Target, a response regulatory domain-containing protein from the Parcubacteria group: MNSKPLVLIVDDEPEMLDIYGTVLRQAGFDVVLARDGQEGIGVAKKTHPDLILMDIKMPVLDGMDATMKLKSDEATRDIKVVFLTAFGDPEVDKKVAHAYGAIDFVKKGATSLDEFARLVGGYIAKGDVGNAPTPS

Starting antibody Fv: VH: QVQLVQSGAEVKKPGSSVKVSCKAFGGNVLVLAISWVRQAPGQGLEWMGRIVPVFGNRNYAQKFQGRVTLIADKSTNTAYMELSSLRSEDTAVYYCAGLYPPDNTPFINIWGQGTMVTVSS VL: DIQMTQSPSSLSASVGDRVTITCRASQGIDNFLAWYQQKPEKAPKSLIYAADILQSGVPSRFSGSGSGTDFTLTISSLQPEDFATYYCQQDFQYPVTFGGGTKVEIK

Folding the sequences together gives this model.
Amino acid sequence: MNSKPLVLIVDDEPEMLDIYGTVLRQAGFDVVLARDGQEGIGVAKKTHPDLILMDIKMPVLDGMDATMKLKSDEATRDIKVVFLTAFGDPEVDKKVAHAYGAIDFVKKGATSLDEFARLVGGYIAKGDVGNAPTPS
Amino acid sequence: QVQLVQSGAEVKKPGSSVKVSCKAFGGNVLVLAISWVRQAPGQGLEWMGRIVPVFGNRNYAQKFQGRVTLIADKSTNTAYMELSSLRSEDTAVYYCAGLYPPDNTPFINIWGQGTMVTVSS
Amino acid sequence: DIQMTQSPSSLSASVGDRVTITCRASQGIDNFLAWYQQKPEKAPKSLIYAADILQSGVPSRFSGSGSGTDFTLTISSLQPEDFATYYCQQDFQYPVTFGGGTKVEIK
Repeated sequence: MNSKPLVLIVDDEPEMLDIYGTVLRQAGFDVVLARDGQEGIGVAKKTHPDLILMDIKMPVLDGMDATMKLKSDEATRDIKVVFLTAFGDPEVDKKVAHAYGAIDFVKKGATSLDEFARLVGGYIAKGDVGNAPTPS
Repeated sequence: QVQLVQSGAEVKKPGSSVKVSCKAFGGNVLVLAISWVRQAPGQGLEWMGRIVPVFGNRNYAQKFQGRVTLIADKSTNTAYMELSSLRSEDTAVYYCAGLYPPDNTPFINIWGQGTMVTVSS
Repeated sequence: DIQMTQSPSSLSASVGDRVTITCRASQGIDNFLAWYQQKPEKAPKSLIYAADILQSGVPSRFSGSGSGTDFTLTISSLQPEDFATYYCQQDFQYPVTFGGGTKVEIK
């Protein structure tokens, strides 16, 4: 049997971790959590998730700083990252996410929770030409 | 190649404010992550804070919290650092330092030339 | 805040010498350490990030090592242009902090 896809959610708001963690577990993902970018890097090294959902605005170490650090380390650079933005944040071209080493931006609260779970599954399923290894 | 060019030297009185500019050339200020670092005469480097202009997320060293404001202006492609309630111990060279995030090497590699701010009565 | 202690604070060396500078963090910082070179009246220049990765364009005589709390910058064969002050910096967590600097002077 194949193991469930593993998602790391990094967000400094406990309610967001609870809501998204519950939704993704119900949708068939395993989920690990972190409360800031520093913890997120540590958990990513330990668990090697299939996808990281990385909040941008966090204390201790913000999500953009954390993502660049993950991409500079051979142990973690192949882990897919999607940034989470606040509902009120501007729409930003995903080329900016690419510049920081992430795939895209996803705005929190812009979709239903079912649509969010499908989006997450889509990011995990996407491959690049010359693909990075997929964790199992 | 991205370059950062800072505003000229300033002489200020205690209790006033200073606003140092940092204009980006050859790149978009929105893509940069910009730190501000100061160096008092004969002293080491001291980090003041960081802004990521595209979202405006800001992190300040606690020492400067409440006195420093970091700003980015898309229309002029310029970042600013404003420091208020100046004291003589704020006399320093102030640097902006940018991170241009390449695909694989995302650390600070672009420094402005520095701006001398002298606070004297 | 994470304190970064550099040693020595200064050293004298001749062209061709091997130079070693150390940096110690007050707590574990994994490999989130950078090294900078600064010449008088100039902005700092990035040398090394992630403890041991050379910044693009930095000569191979520079190398970094270490993880956790203890880190080293080595210049394998000192050149005339290497006389400068060197700073370590952690970016493991905010606030970002620098070591006190090591001035490398001509003997």

The site combines a largely hydrophobic patch around Ile56, Met64, Val92 and Phe105 with a polar stretch containing Asp62, Asp65 and Lys69. Antibody residues are marked VH or VL, unmarked residues are the target's, and numbering is sequential along each chain. All structures and outcomes here come from computation, and none has been measured. The starting antibody is the first lead.

The first design changes VH asparagine 104 to glycine, VL phenylalanine 32 to tryptophan and VL isoleucine 53 to asparagine. VH Asn104 grazes Lys71 and Ser72, VL Phe32 rests against Ile41 and Lys69, and VL Ile53 has no lasting contact. Predicted binding is essentially unchanged, so the lead stays. The larger ring reaches only Lys69, and neither of the other new residues engages the target.

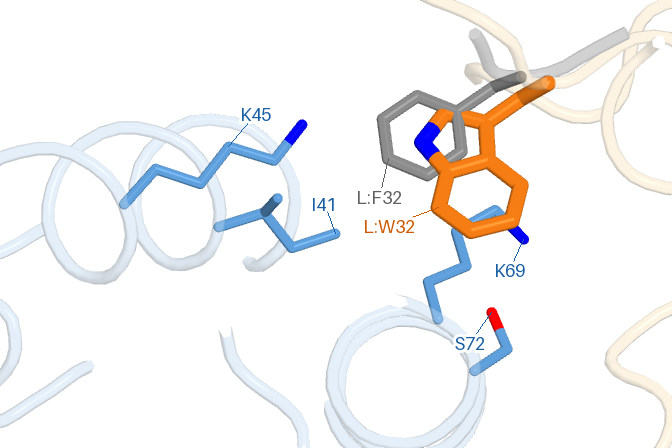
VL phenylalanine 32 to tryptophan near Ile41 and Lys69, with the old side chain gray, the new one orange and the target blue. The close-ups each come from a single predicted structure, whose polar contacts are dashed; some don't hold up in repeat predictions, and the text doesn't count them.

Next come VH leucine 30 to isoleucine, VH proline 101 to phenylalanine and VL asparagine 31 to lysine. Of the old residues, only VH Pro101 holds a contact, with Ala99 and Tyr100. Predicted binding is improved, and all three substitutions enter the current lead. VH Phe101 reaches Lys71 and Gly101, VH Ile30 makes a backbone hydrogen bond to Tyr100, and VL Lys31 brushes Asp73. The ring may bury more surface, though its share is not isolated.

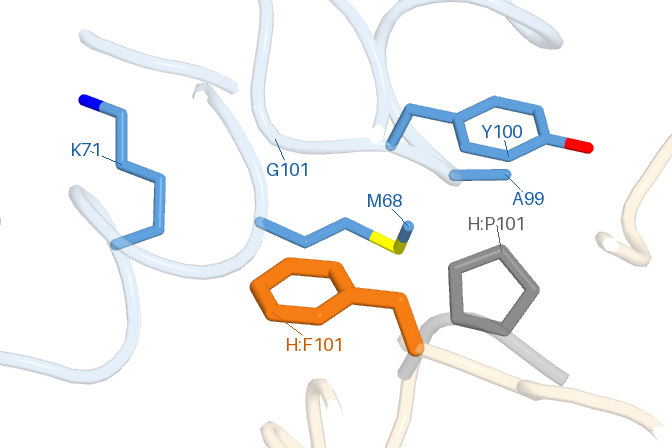
VH proline 101 to phenylalanine beside Lys71, Ala99, Tyr100 and Gly101.

The third design takes VH leucine 32 to proline, VL glutamine 93 to isoleucine and VL tyrosine 94 to serine. VH Leu32 hydrogen bonds to Tyr100 through backbone, and VL Gln93 bonds to Gln38. VL Tyr94 lies along Val60 and Leu61 while bonding to Asp62 and Asp65. Predicted binding is greatly reduced, with no reliable placement of the antibody. Serine is probably too short to replace tyrosine, and isoleucine has no polar side chain for Gln38.

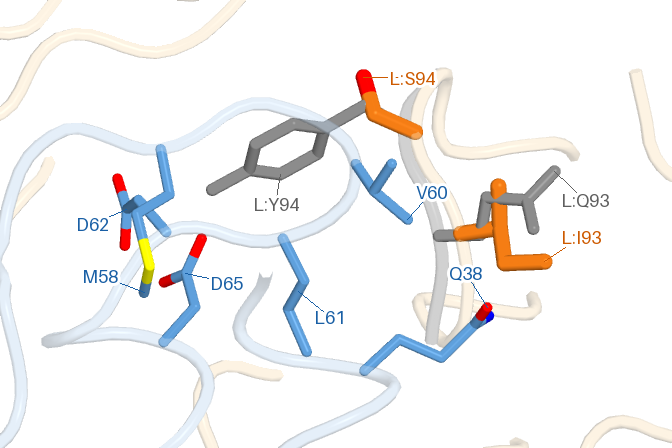
VL tyrosine 94 to serine and glutamine 93 to isoleucine, overlaid on the earlier pose near Gln38, Val60, Asp62 and Asp65.

Three VH substitutions follow: phenylalanine 55 to arginine, phenylalanine 101 to lysine and proline 106 to glutamate. VH Phe55 nestles among Ile56, Met64, Thr85, Pro90, Val92 and Phe105, VH Phe101 meets Lys71 and Gly101, and VH Pro106 is currently free. This design is predicted to bind far worse, and its pose is uncertain. Burying a charge in the hydrophobic pocket is a likely cost.

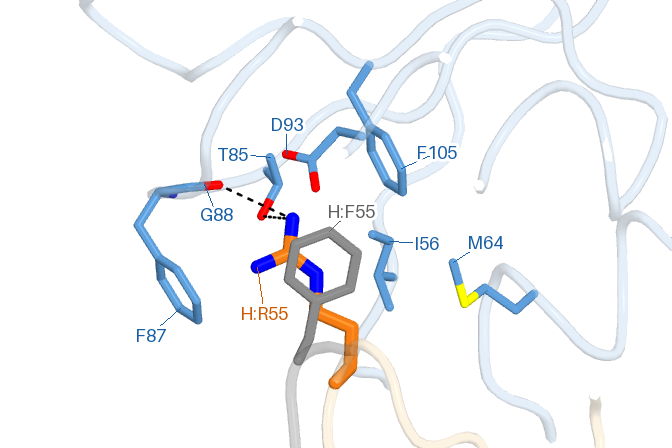
VH phenylalanine 55 to arginine near Ile56, Met64, Thr85 and Phe105.

Another design combines VH valine 52 to isoleucine, VH phenylalanine 55 to leucine and VL phenylalanine 32 to leucine. These positions contact Met64 and Tyr100, the pocket, and Ile41 and Lys69, respectively. The predicted effect is strongly negative, and no dependable complex emerges. All three remain nonpolar, which suggests that shape matters as well as hydrophobicity.

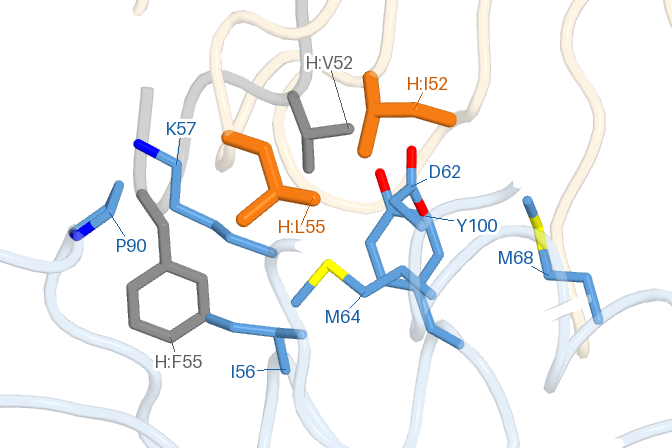
VH phenylalanine 55 to leucine and valine 52 to isoleucine around Ile56, Met64 and Tyr100.

The sixth design changes VH arginine 50 to lysine, VH leucine 99 to tyrosine and VL aspartate 91 to arginine. VH Arg50 forms a salt bridge with Asp65, VH Leu99 skims Met68, and VL Asp91 pairs with Lys69. By the model, it is less likely to bind. VH Lys50 bridges Asp62 and Asp65, and VH Tyr99 bonds to Asp65, but VL Arg91 keeps only a backbone bond to Lys69. The charge reversal plausibly outweighs the gains.

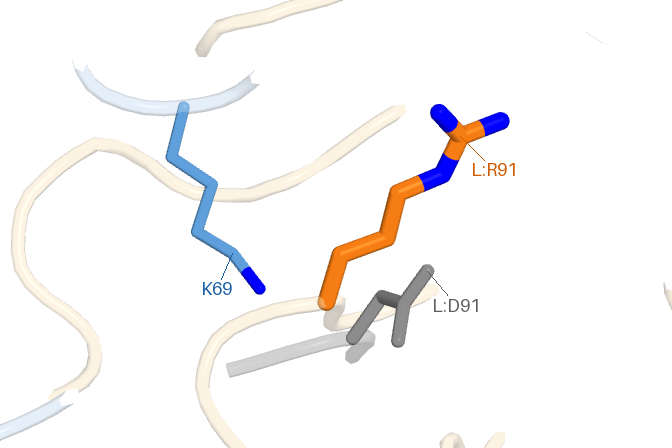
VL aspartate 91 to arginine next to Lys69.

In VL, the next design takes aspartate 30 to asparagine, phenylalanine 32 to leucine and aspartate 91 to glutamate. The two aspartates pair with Lys45 and Lys69, and the ring touches Ile41 and Lys69. It is predicted to destabilize the complex severely, leaving the binding mode unresolved. Losing one charge, lengthening the other and removing the ring may together spoil the fit to these lysines.

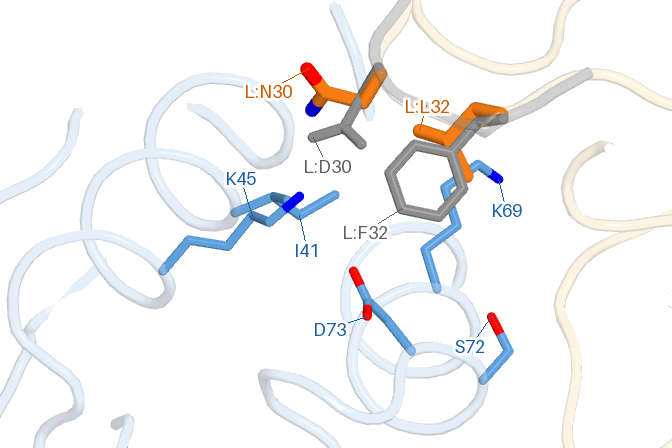
VL phenylalanine 32 to leucine and aspartate 30 to asparagine, overlaid on the earlier pose near Ile41, Lys45 and Lys69.

Now VH receives phenylalanine 55 to tryptophan, proline 102 to leucine and proline 106 to tryptophan. VH Phe55 fills the pocket and makes a backbone bond to Lys57, while neither proline has a steady partner. Predicted binding falls sharply. VH Trp55 touches the same pocket residues but loses that bond, and the other two gain nothing. The larger ring may fit poorly, or the prolines may be needed to shape CDR-H3.

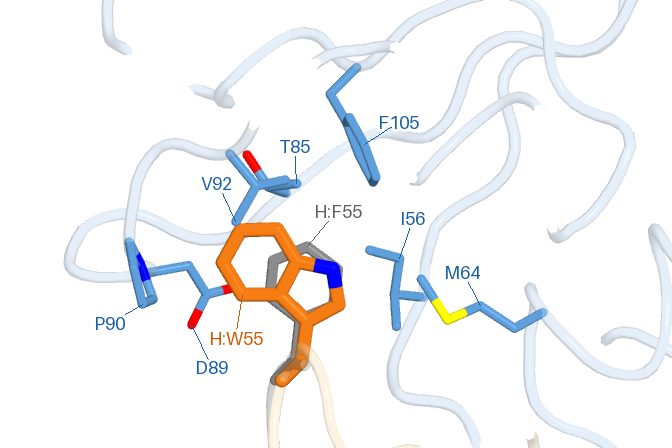
VH phenylalanine 55 to tryptophan among Ile56, Met64, Val92 and Phe105.

The ninth design, also in VH, changes isoleucine 30 to valine, phenylalanine 55 to isoleucine and asparagine 57 to threonine. VH Ile30 bonds to Tyr100, VH Phe55 occupies the pocket, and VH Asn57 touches Lys57 and bonds to Asp62. The model predicts much worse binding and cannot settle on a pose. Isoleucine probably cannot mimic a flat ring, and threonine may fall short of Asp62.

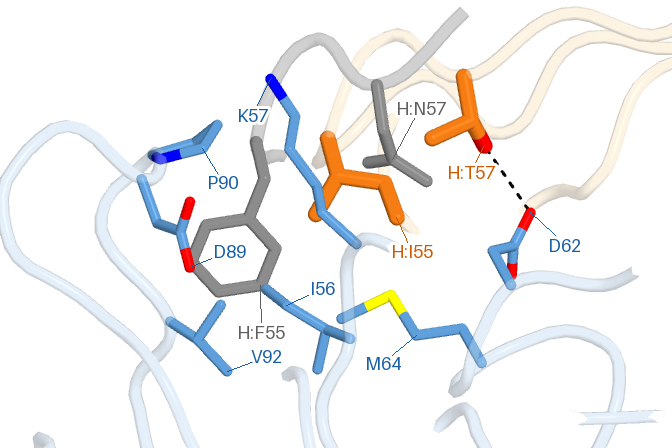
VH phenylalanine 55 to isoleucine and asparagine 57 to threonine near Ile56, Lys57, Asp62 and Met64.

Next are VH leucine 32 to asparagine, VL aspartate 30 to proline and VL tyrosine 94 to tryptophan. The old residues engage Tyr100, Lys45 and the stretch from Val60 to Asp65, respectively. The predicted effect is large and negative, with no trustworthy docking. Removing both a salt bridge partner and the tyrosine hydroxyl could explain it.

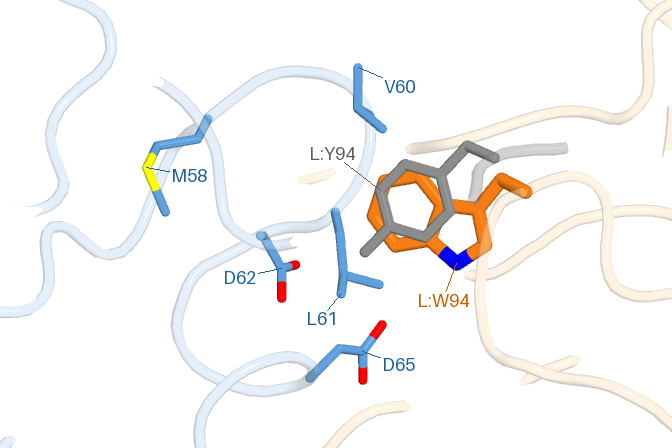
VL tyrosine 94 to tryptophan beside Val60, Leu61, Asp62 and Asp65.

The following design carries VH proline 106 to arginine, VL phenylalanine 92 to tyrosine and VL tyrosine 94 to phenylalanine. VH Pro106 is free, VL Phe92 covers Gln38 and Ile41, and VL Tyr94 bonds to Asp62 and Asp65. It is predicted to bind much worse. VH Arg106 finds no partner, VL Tyr92 keeps only Gln38, and VL Phe94 keeps only Leu61. The missing hydroxyl likely helped anchor the ring between the aspartates.

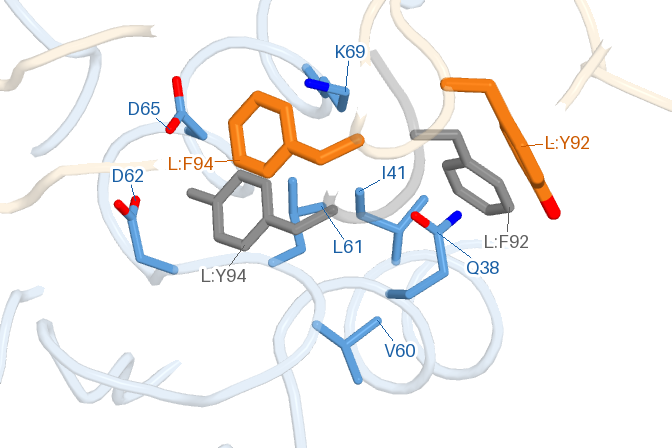
VL tyrosine 94 to phenylalanine and phenylalanine 92 to tyrosine near Gln38, Leu61, Asp62 and Asp65.

The twelfth design changes VH valine 52 to asparagine, VL phenylalanine 92 to lysine and VL tyrosine 94 to tryptophan. These positions meet Met64 and Tyr100, Gln38 and Ile41, and the stretch from Val60 to Asp65, respectively. Predicted binding is heavily reduced. VH Asn52 gains a bond to Asp62 but loses Tyr100, and VL Lys92 makes only glancing contacts. VL Trp94 covers the same surface without the hydrogen bonds, suggesting that bulk cannot replace them.

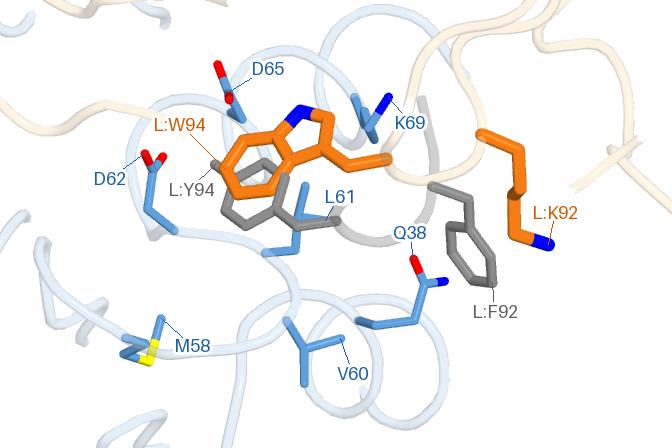
VL tyrosine 94 to tryptophan and phenylalanine 92 to lysine near Gln38, Val60, Asp62 and Asp65.

Then come VH asparagine 104 to glycine, VL isoleucine 53 to asparagine and VL phenylalanine 92 to leucine. VH Asn104 has no steady contact, VL Ile53 grazes Ser72, and VL Phe92 covers Gln38 and Ile41. The design is predicted to bind better and becomes the current lead. VL Leu92 keeps Gln38, the other two sit clear of the target, and VH Pro102 now meets Ala99. These contacts do not readily explain the gain. The first two substitutions also appeared in the neutral first design, but in different company, so leucine cannot take sole credit.

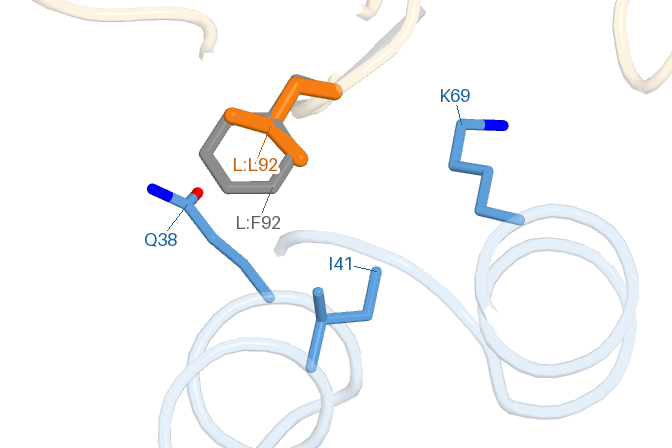
VL phenylalanine 92 to leucine near Gln38, Ile41 and Lys69.

The new lead receives VH leucine 32 to proline, VL phenylalanine 32 to tryptophan and VL valine 96 to tyrosine. The first position bonds to Tyr100, the second touches Lys69, and the third is free. The predicted effect is negative. VH Pro32 keeps its bond and adds Met68 and Ala99, VL Trp32 adds Asp73, and VL Tyr96 bonds to Asp65 and Lys69. However, the pose shifts, costing VH Ile30 its bond to Tyr100 and VH Val54 its contact with Met64, which may offset the additions.

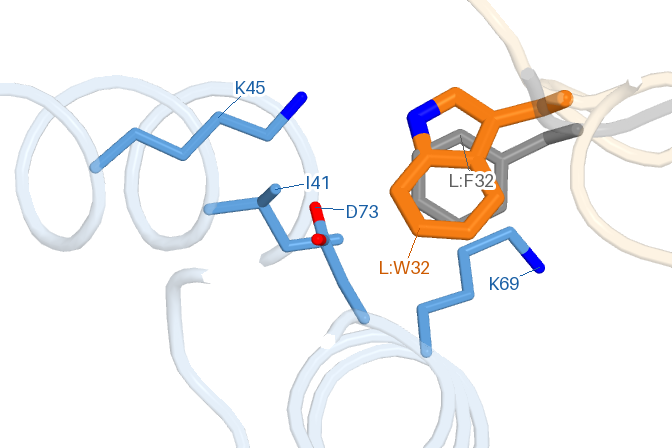
VL phenylalanine 32 to tryptophan near Lys45, Lys69 and Asp73.

Another design changes VL tyrosine 49 to valine, serine 56 to glycine and leucine 92 to phenylalanine. Only VL Leu92 has a steady contact, with Gln38. By the model, binding becomes far less likely. VL Phe92 still meets Gln38, yet VH Val54 and VH Phe55 lose Met64, and VH Phe101 loses Lys71. The effect looks indirect, perhaps because the framework tyrosine supports neighboring loops.

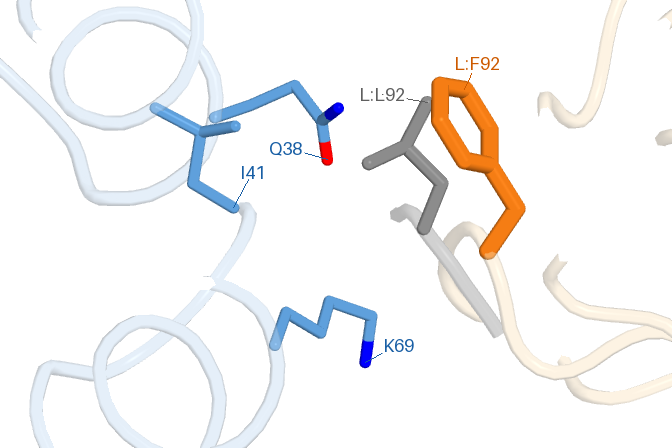
VL leucine 92 to phenylalanine near Gln38, Ile41 and Lys69.

The sixteenth design takes VH alanine 33 to serine, VH proline 102 to isoleucine and VL leucine 92 to tyrosine. VH Ala33 brushes Met68 and Tyr100, VH Pro102 meets Ala99, and VL Leu92 meets Gln38. Predicted binding is reduced. VH Ser33 settles against Met68, but VH Ile102 loses contact and VL Tyr92 only skims the target. VH Pro106 also leaves Met68 and Lys69, hinting at a rearranged CDR-H3.

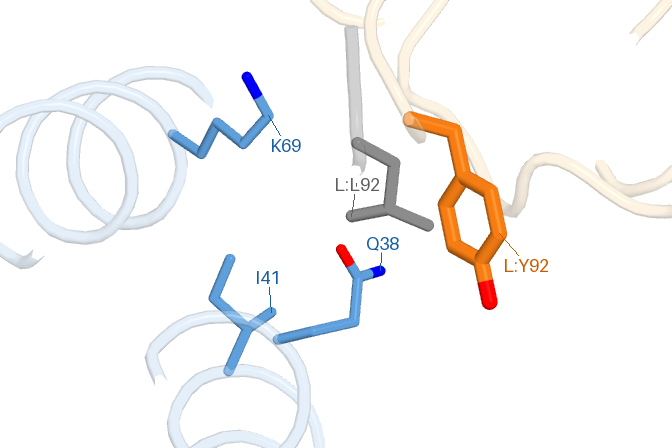
VL leucine 92 to tyrosine near Gln38, Ile41 and Lys69.

A further design combines VH proline 106 to glycine, VL leucine 92 to glycine and VL tyrosine 94 to histidine. In this lead, VH Pro106 lies against Met68, Lys69 and Ser72, VL Leu92 touches Gln38, and VL Tyr94 retains its hydrogen bonds. The design is predicted to bind worse. Both glycines give up close contact, and VL His94 makes none of those bonds, probably because it lacks tyrosine's reach.

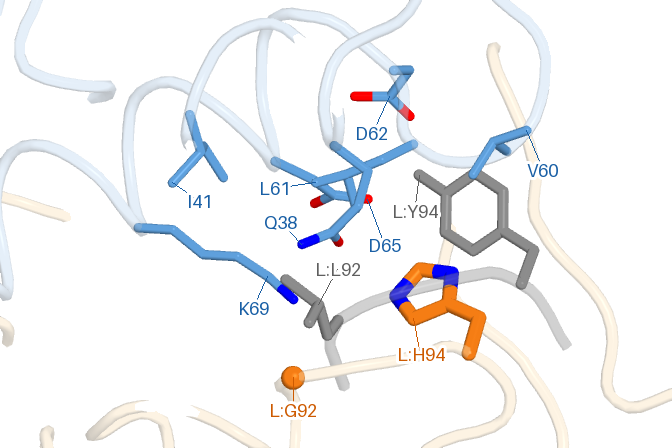
VL tyrosine 94 to histidine and leucine 92 to glycine near Gln38, Val60, Asp62 and Asp65.

The best design overall is the thirteenth, carrying VH Ile30, Phe101 and Gly104 with VL Lys31, Asn53 and Leu92. It is predicted to bind better than the start, and its modelled interface is moderately confident.

Final antibody: VH: QVQLVQSGAEVKKPGSSVKVSCKAFGGNVIVLAISWVRQAPGQGLEWMGRIVPVFGNRNYAQKFQGRVTLIADKSTNTAYMELSSLRSEDTAVYYCAGLYFPDGTPFINIWGQGTMVTVSS VL: DIQMTQSPSSLSASVGDRVTITCRASQGIDKFLAWYQQKPEKAPKSLIYAADNLQSGVPSRFSGSGSGTDFTLTISSLQPEDFATYYCQQDLQYPVTFGGGTKVEIK

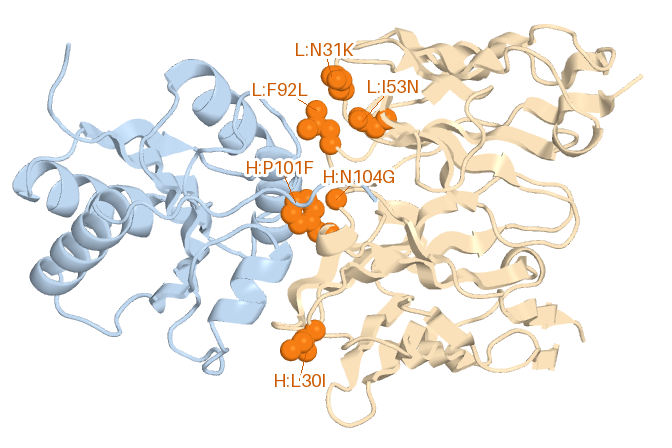
The final complex, with the target pale blue, the antibody pale orange and side chains that differ from the start as orange spheres.

For this target, the predictions favor phenylalanine at VH 55 in the hydrophobic pocket and tyrosine at VL 94, bonding to Asp62 and Asp65. Every design replacing either is predicted to bind worse, although each carries other substitutions too. Around these anchors, the model favors complementary charges: aspartates at VL 30 and 91 for Lys45 and Lys69, and a basic residue at VH 50 for Asp65. VH Asn57 and VL Gln93 add hydrogen bonds, while VH Val52, Val54 and Phe101, the CDR-H3 prolines, and VL Phe32 and Leu92 supply nonpolar contact. The changes to avoid, by these predictions, are charging or reshaping the pocket ring, removing the tyrosine hydroxyl, reversing the charge facing Lys69, and adding contacts at the expense of the existing pose.